# A nanobody against a DUF2267 protein

The starting design is a 117-residue nanobody set against a DUF2267 domain-containing protein from Hyphomicrobiales.

Target sequence: MDELVDRLVTTVGISREQAELALSNMLGFLKQAGPPDKVAELVERLPGAESVQTPRGGMGGMIGAMAAYNSLTSAGLDMGQIQGVARELIAYAKLHAGDELVNDVVASVPGLNQFA

Starting design: QVQLVESGGGLVQSGDSLRLSCTASGRSISDLVMGWYRQAPGKRRELVADIYFNGNTGYADSVKGRFTISRDNTKDTVYLQMNSLKPEDTAVYYCNAFDVASLRPYWGKGTQVTVSS

Predicted starting complex, target first:
Amino acid sequence: MDELVDRLVTTVGISREQAELALSNMLGFLKQAGPPDKVAELVERLPGAESVQTPRGGMGGMIGAMAAYNSLTSAGLDMGQIQGVARELIAYAKLHAGDELVNDVVASVPGLNQFA
Amino acid sequence: QVQLVESGGGLVQSGDSLRLSCTASGRSISDLVMGWYRQAPGKRRELVADIYFNGNTGYADSVKGRFTISRDNTKDTVYLQMNSLKPEDTAVYYCNAFDVASLRPYWGKGTQVTVSS
């Protein structure tokens, strides 16, 4: 994940802190929105992704997609930067986890295909 | 555009149940993350429950076990079943739809729920 964070800083033009926050929220979103077995396999194949703290899932389940979006905009990311992080995450996931798994996850979550 | 209209609010006694409905128009809700938020006087709007397009749900700790969110995509409607209501649940309840594809939220105008002791 440090490798992806470095790429986000350079390519999207955000701070390291913003990149880490965005990745944390996007991984949390995938865990809620995607097929659980495929998302778990994806996280396992991404270097360091399992150690990323995601917004509360589990019993609390409090971080919704709207709250995640608000977190990123409050941290200073605009819509284009959020979209840029999503594109870079998907590209990184394809590199490390393979096109087939990533395309399956993308196909299962409405709206993600635009970033693939 | 999505337009959201809430209904089902009202004045009830502690321990009563209410069912809120939110009907969407303008597009299908099948691709949207739907949710209920509430705002009590002098407080920030807070998430009560949400439901994802895959059926996964989330709840605030204060309502878990008492409230149930559900969706009926054929009617473009989301429900909040509220059981064992408490005075602390008194708030304006807002329907929310979040479109991941456009990163756009949509809000209803809200429905008042008042729980007297």

Numbering runs sequentially along each chain, not by an antibody scheme. All structures and outcomes here come from computation rather than experiment.

The binder's CDR2 lies against target Q32 and A33, with Y52 and F53 packing there and N54 and N56 hydrogen bonding to the backbone. In CDR3, F98 rests on target A65, M66 and Y69, V100 meets target F29, and L103 reaches target Y69, M79 and I82. CDR1 and the framework add further contacts. Each candidate is compared with the reference, the best design so far.

## CDR3 and its neighbors

The first candidate changes D to Y at position 50 and F to S at position 98, and the predicted complex is less stable. Y50 picks up target I63, but S98 keeps none of the phenyl ring's packing on target A65, M66 and Y69, and the pose shifts. Uncovering that patch is a plausible cost, though the two edits cannot be separated.

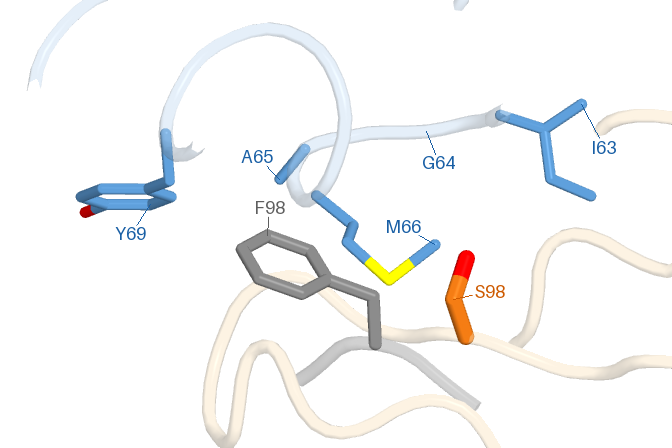
F to S at binder position 98 near target A65, M66 and Y69, with the old side chain gray, the new one orange and target residues blue. In every panel, a dashed line is a polar contact in that particular model; the discussion ignores those that don't recur across predictions.

For S to G at position 102, the prediction is essentially no effect. Either residue only grazes target M79, so the hydroxyl seems to contribute little. The reference stays.

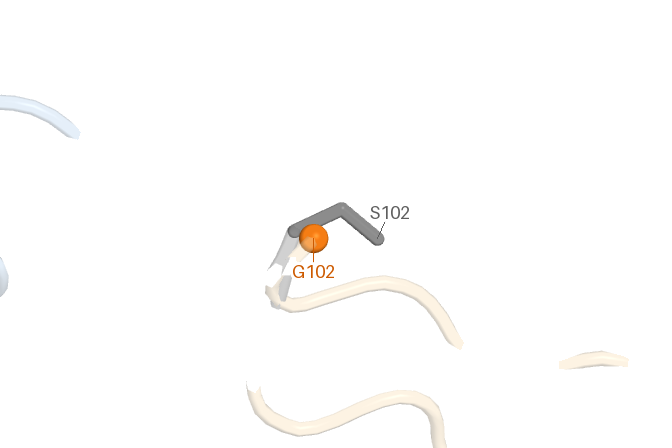
S to G at binder position 102, with no target residue close enough to draw.

I'd call Y to L at position 52 a predicted winner for binding. Leucine keeps the packing on target Q32 and A33 but gives up target F29 and a hydrogen bond to the backbone of target A65, while binder L103 gains target Q83. The contacts do not readily explain the gain; perhaps a smaller nonpolar group seats better. This candidate becomes the reference.

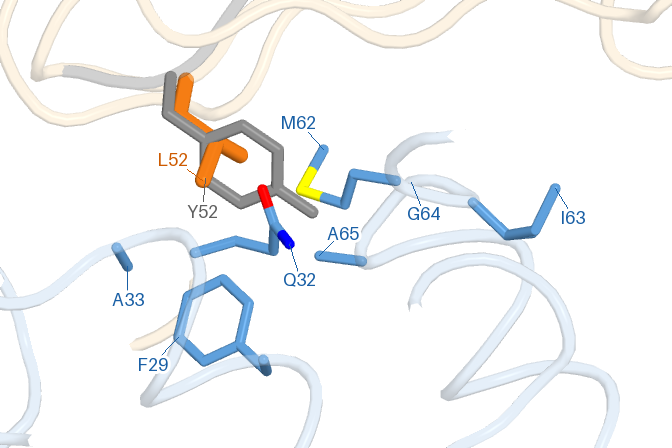
Y to L at binder position 52, near target F29, Q32, A33 and A65.

With V to F at position 33 and V to L at position 100, the target should be held more tightly, by prediction. F33 packs on target F29 and A65, which valine only brushed. L100 keeps target F29 and extends to G111, L112 and F115. Both larger side chains appear to fill nonpolar space, so neither gets sole credit. Both join the reference.

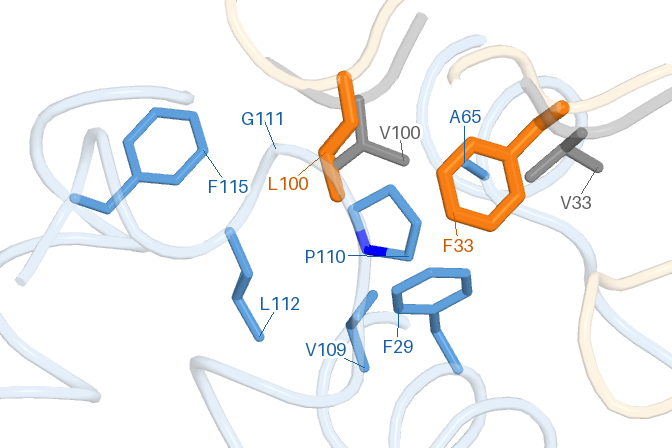
V to F at binder position 33 and V to L at 100, near target F29, A65, L112 and F115.

Following Y to L at position 59, the modelled complex is about equally stable. Tyrosine skims target G60, and leucine skims target G60, G61 and M62. Neither packs firmly, and the reference is unchanged.

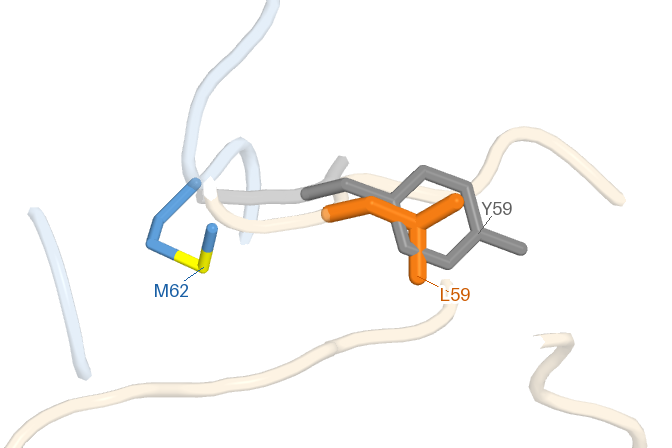
Y to L at binder position 59, beside target M62.

Pairing N to V at position 56 with L to E at position 103 is computed to be strongly unfavorable. V56 cannot make asparagine's hydrogen bond to the backbone of target Q32. E103 gains a bond to target Q83 but loses target Y69 and I82, and puts a charge beside target M79 and F115. Either mismatch could be responsible.

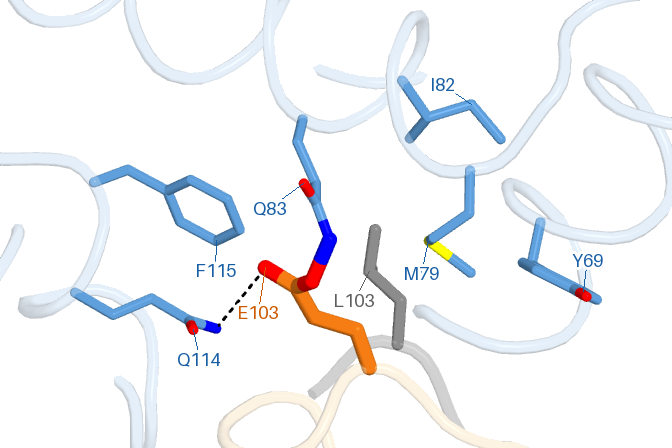
L to E at binder position 103, among target Y69, M79, I82, Q83 and F115.

I'd call L to F at position 100 a heavy loser for predicted binding. The ring keeps all of leucine's partners and adds target A65 and V109. Touching more residues need not mean fitting better: the site may be too tight for a rigid ring.

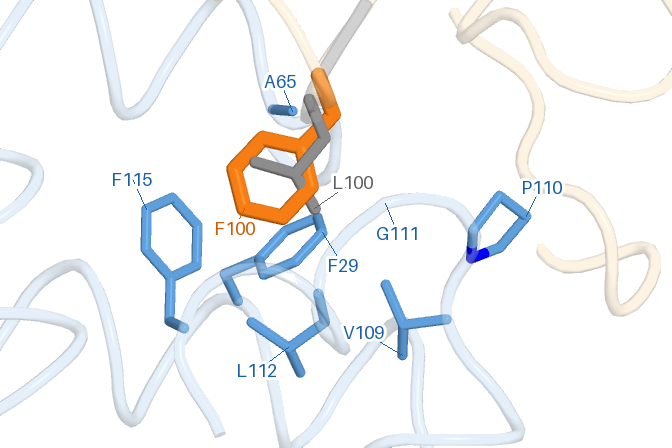
L to F at binder position 100, among target F29, A65, V109, L112 and F115.

## CDR2 and the surrounding contacts

Should D to T at position 50 be adopted, the target is expected to be held more weakly. In the reference, aspartate hydrogen bonds to the backbone of target G64, whereas threonine only brushes target M59, M62 and G64. Binder Y37 also loses its bond to target N70, and L100 loses target F115, so the cost may be spread out.

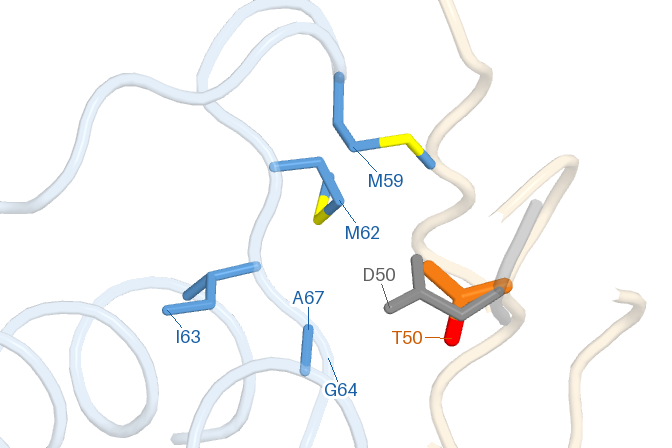
D to T at binder position 50, near target M59, M62 and G64.

Following F to I at position 53 and L to E at position 100, the predicted complex is far less stable. The reference has F53 on target P110 and L100 in its nonpolar site, but this candidate cannot be placed reliably. Burying a carboxylate beside target F29, L112 and F115 is a likely problem, though I53 may contribute.

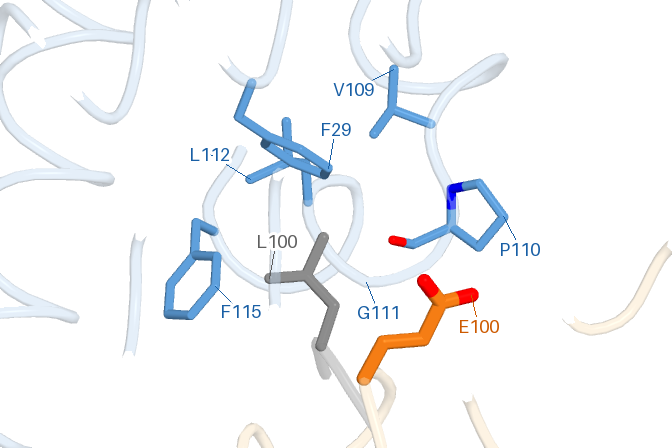
L to E at binder position 100, near target F29, L112 and F115.

N to M at position 54 comes out strongly unfavorable in the prediction. Asparagine bonds to the backbone of target Q32, while methionine finds no lasting contact. This suggests that the exposed backbone needs a polar partner.

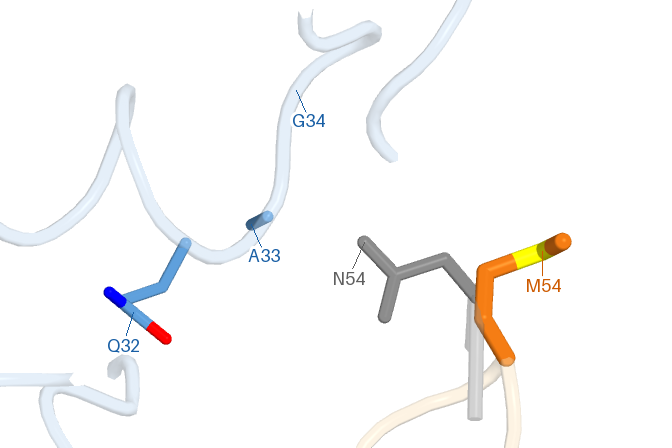
N to M at binder position 54, near target Q32, A33 and G34.

Taking D to N at position 50 with F to P at position 98, I'd call the pair a big loser for predicted binding. No trustworthy placement emerges to compare with D50's bond to target G64 or F98's packing. Proline removes the ring and may distort CDR3, but its share of the damage is unknown.

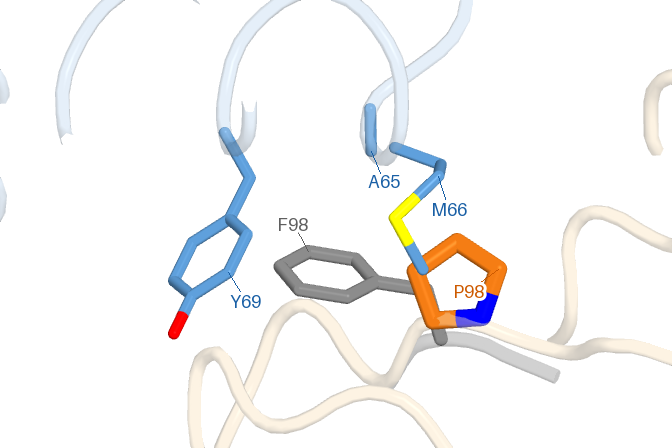
F to P at binder position 98, near target A65, M66 and Y69.

With L to H at position 52, the model has the target held more weakly. Histidine still packs on target Q32 and A33, but the binder's bonds to target N70 and G64 go, as does L100's contact with target F115. Since tyrosine also trails leucine, a polar ring seems to suit this spot less well.

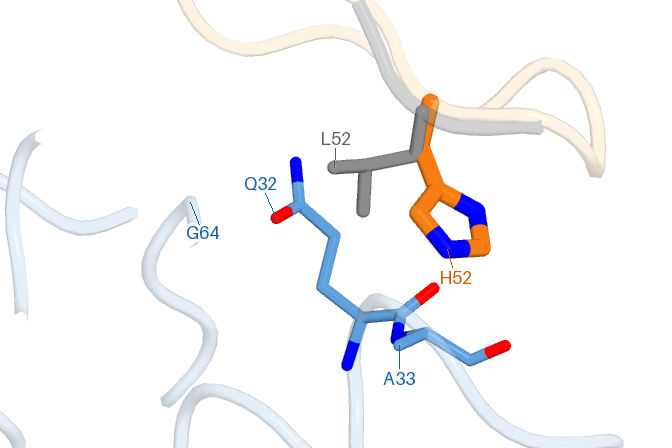
L to H at binder position 52, near target Q32, A33 and G64.

Following T to G at position 57, the computed complex is less stable. Neither residue makes steady contact, yet binder L52 loses target A33 and N56 loses its bond to target Q32. Glycine may loosen the loop that positions them.

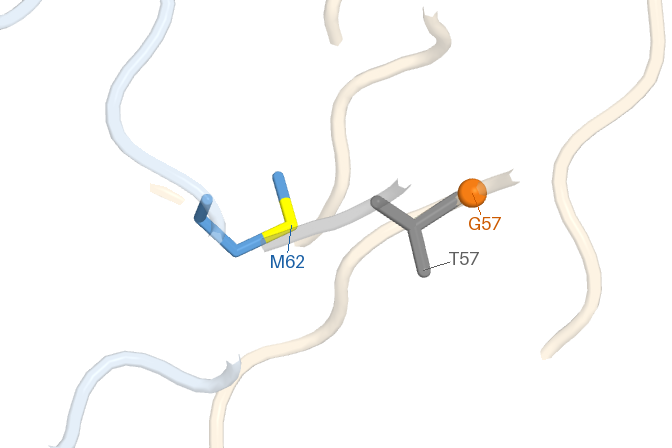
T to G at binder position 57, near target M62.

G to V at position 58 is predicted to be unfavorable. Valine reaches target Q32, which glycine does not, but binder N54 switches its backbone partner from target Q32 to A33, and the bonds to target G64 and N70 vanish. The added bulk may nudge CDR2 out of place.

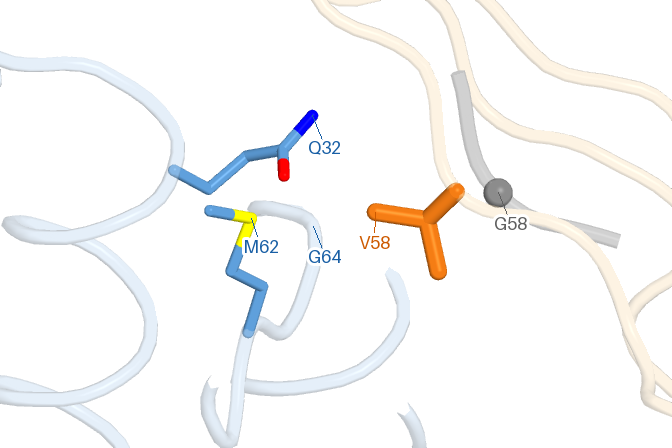
G to V at binder position 58, near target Q32, M62 and G64.

I'd call F to H at position 53 a winner for modelled binding. Phenylalanine packs only on target P110. Histidine keeps that, adds target A33 and V109, and hydrogen bonds to the backbones of target A33 and S108. A ring that both packs and bonds apparently outweighs the loss of the binder's bonds to target G64 and N70. This is the new reference.

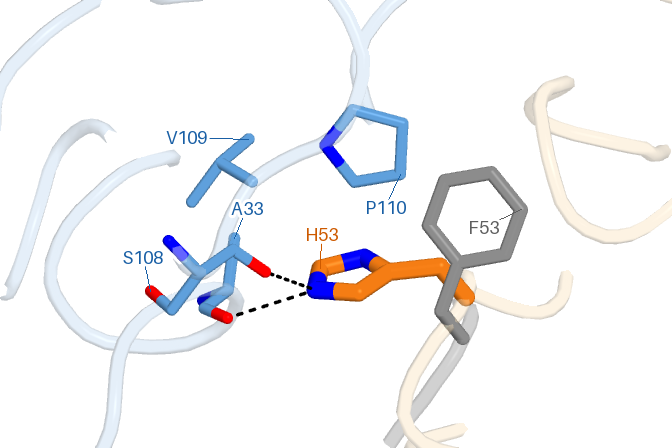
F to H at binder position 53, among target A33, S108, V109 and P110.

## CDR1 and the central helices

Should F to M at position 33 be adopted, the predicted hold on the target is much weaker. Methionine touches the same target F29 and A65, but binder L100 loses target F115 and A101 loses target G111, despite new CDR3 backbone bonds to target Q114. The flat ring may both fill the site and support CDR3.

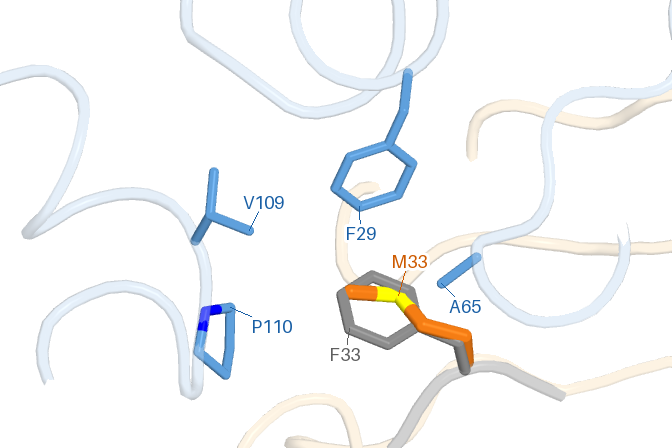
F to M at binder position 33, near target F29 and A65.

Following F to I at position 33 and P to A at position 105, the modelled complex is far less stable. I33 still meets target F29 and A65, and A105 still meets target M66, but binder L100 loses target G111 and F115. The resemblance to the methionine candidate points toward the missing ring, although losing proline's rigidity could also matter.

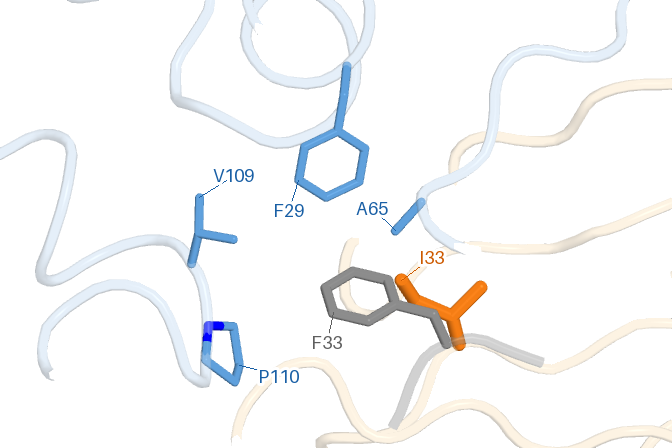
F to I at binder position 33, near target F29 and A65.

## The assembled interface

The best design carries four edits: V to F at position 33, Y to L at 52, F to H at 53 and V to L at 100. Its predicted binding is far better than the start's, and its interface is modelled with confidence.

Final design: QVQLVESGGGLVQSGDSLRLSCTASGRSISDLFMGWYRQAPGKRRELVADILHNGNTGYADSVKGRFTISRDNTKDTVYLQMNSLKPEDTAVYYCNAFDLASLRPYWGKGTQVTVSS

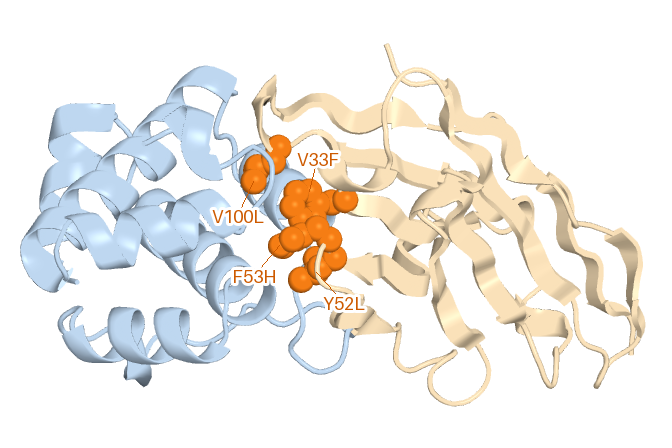
The whole final complex, with the target pale blue, the binder pale orange and side chains that differ from the start as orange spheres.

The predictions favor a closely fitted nonpolar core. On the binder, that means phenylalanine at 33 against target F29 and A65, and leucine at 100 against target F29, L112 and F115. They also support keeping F98 over target A65, M66 and Y69, and L103 against target Y69, M79 and I82, although these two change only in paired edits.

In CDR2, they favor leucine at 52 and side chains that hydrogen bond to the target's backbone around Q32, A33 and S108: histidine at 53, asparagine at 54 and probably asparagine at 56. Binder D50, T57 and G58 are best retained, while positions 59 and 102 tolerate the edits tried.

The predictions argue against charges in the nonpolar sites, a bulky ring at 100, losing the ring at 33 or 98, and nonpolar replacements for the backbone-bonding asparagines.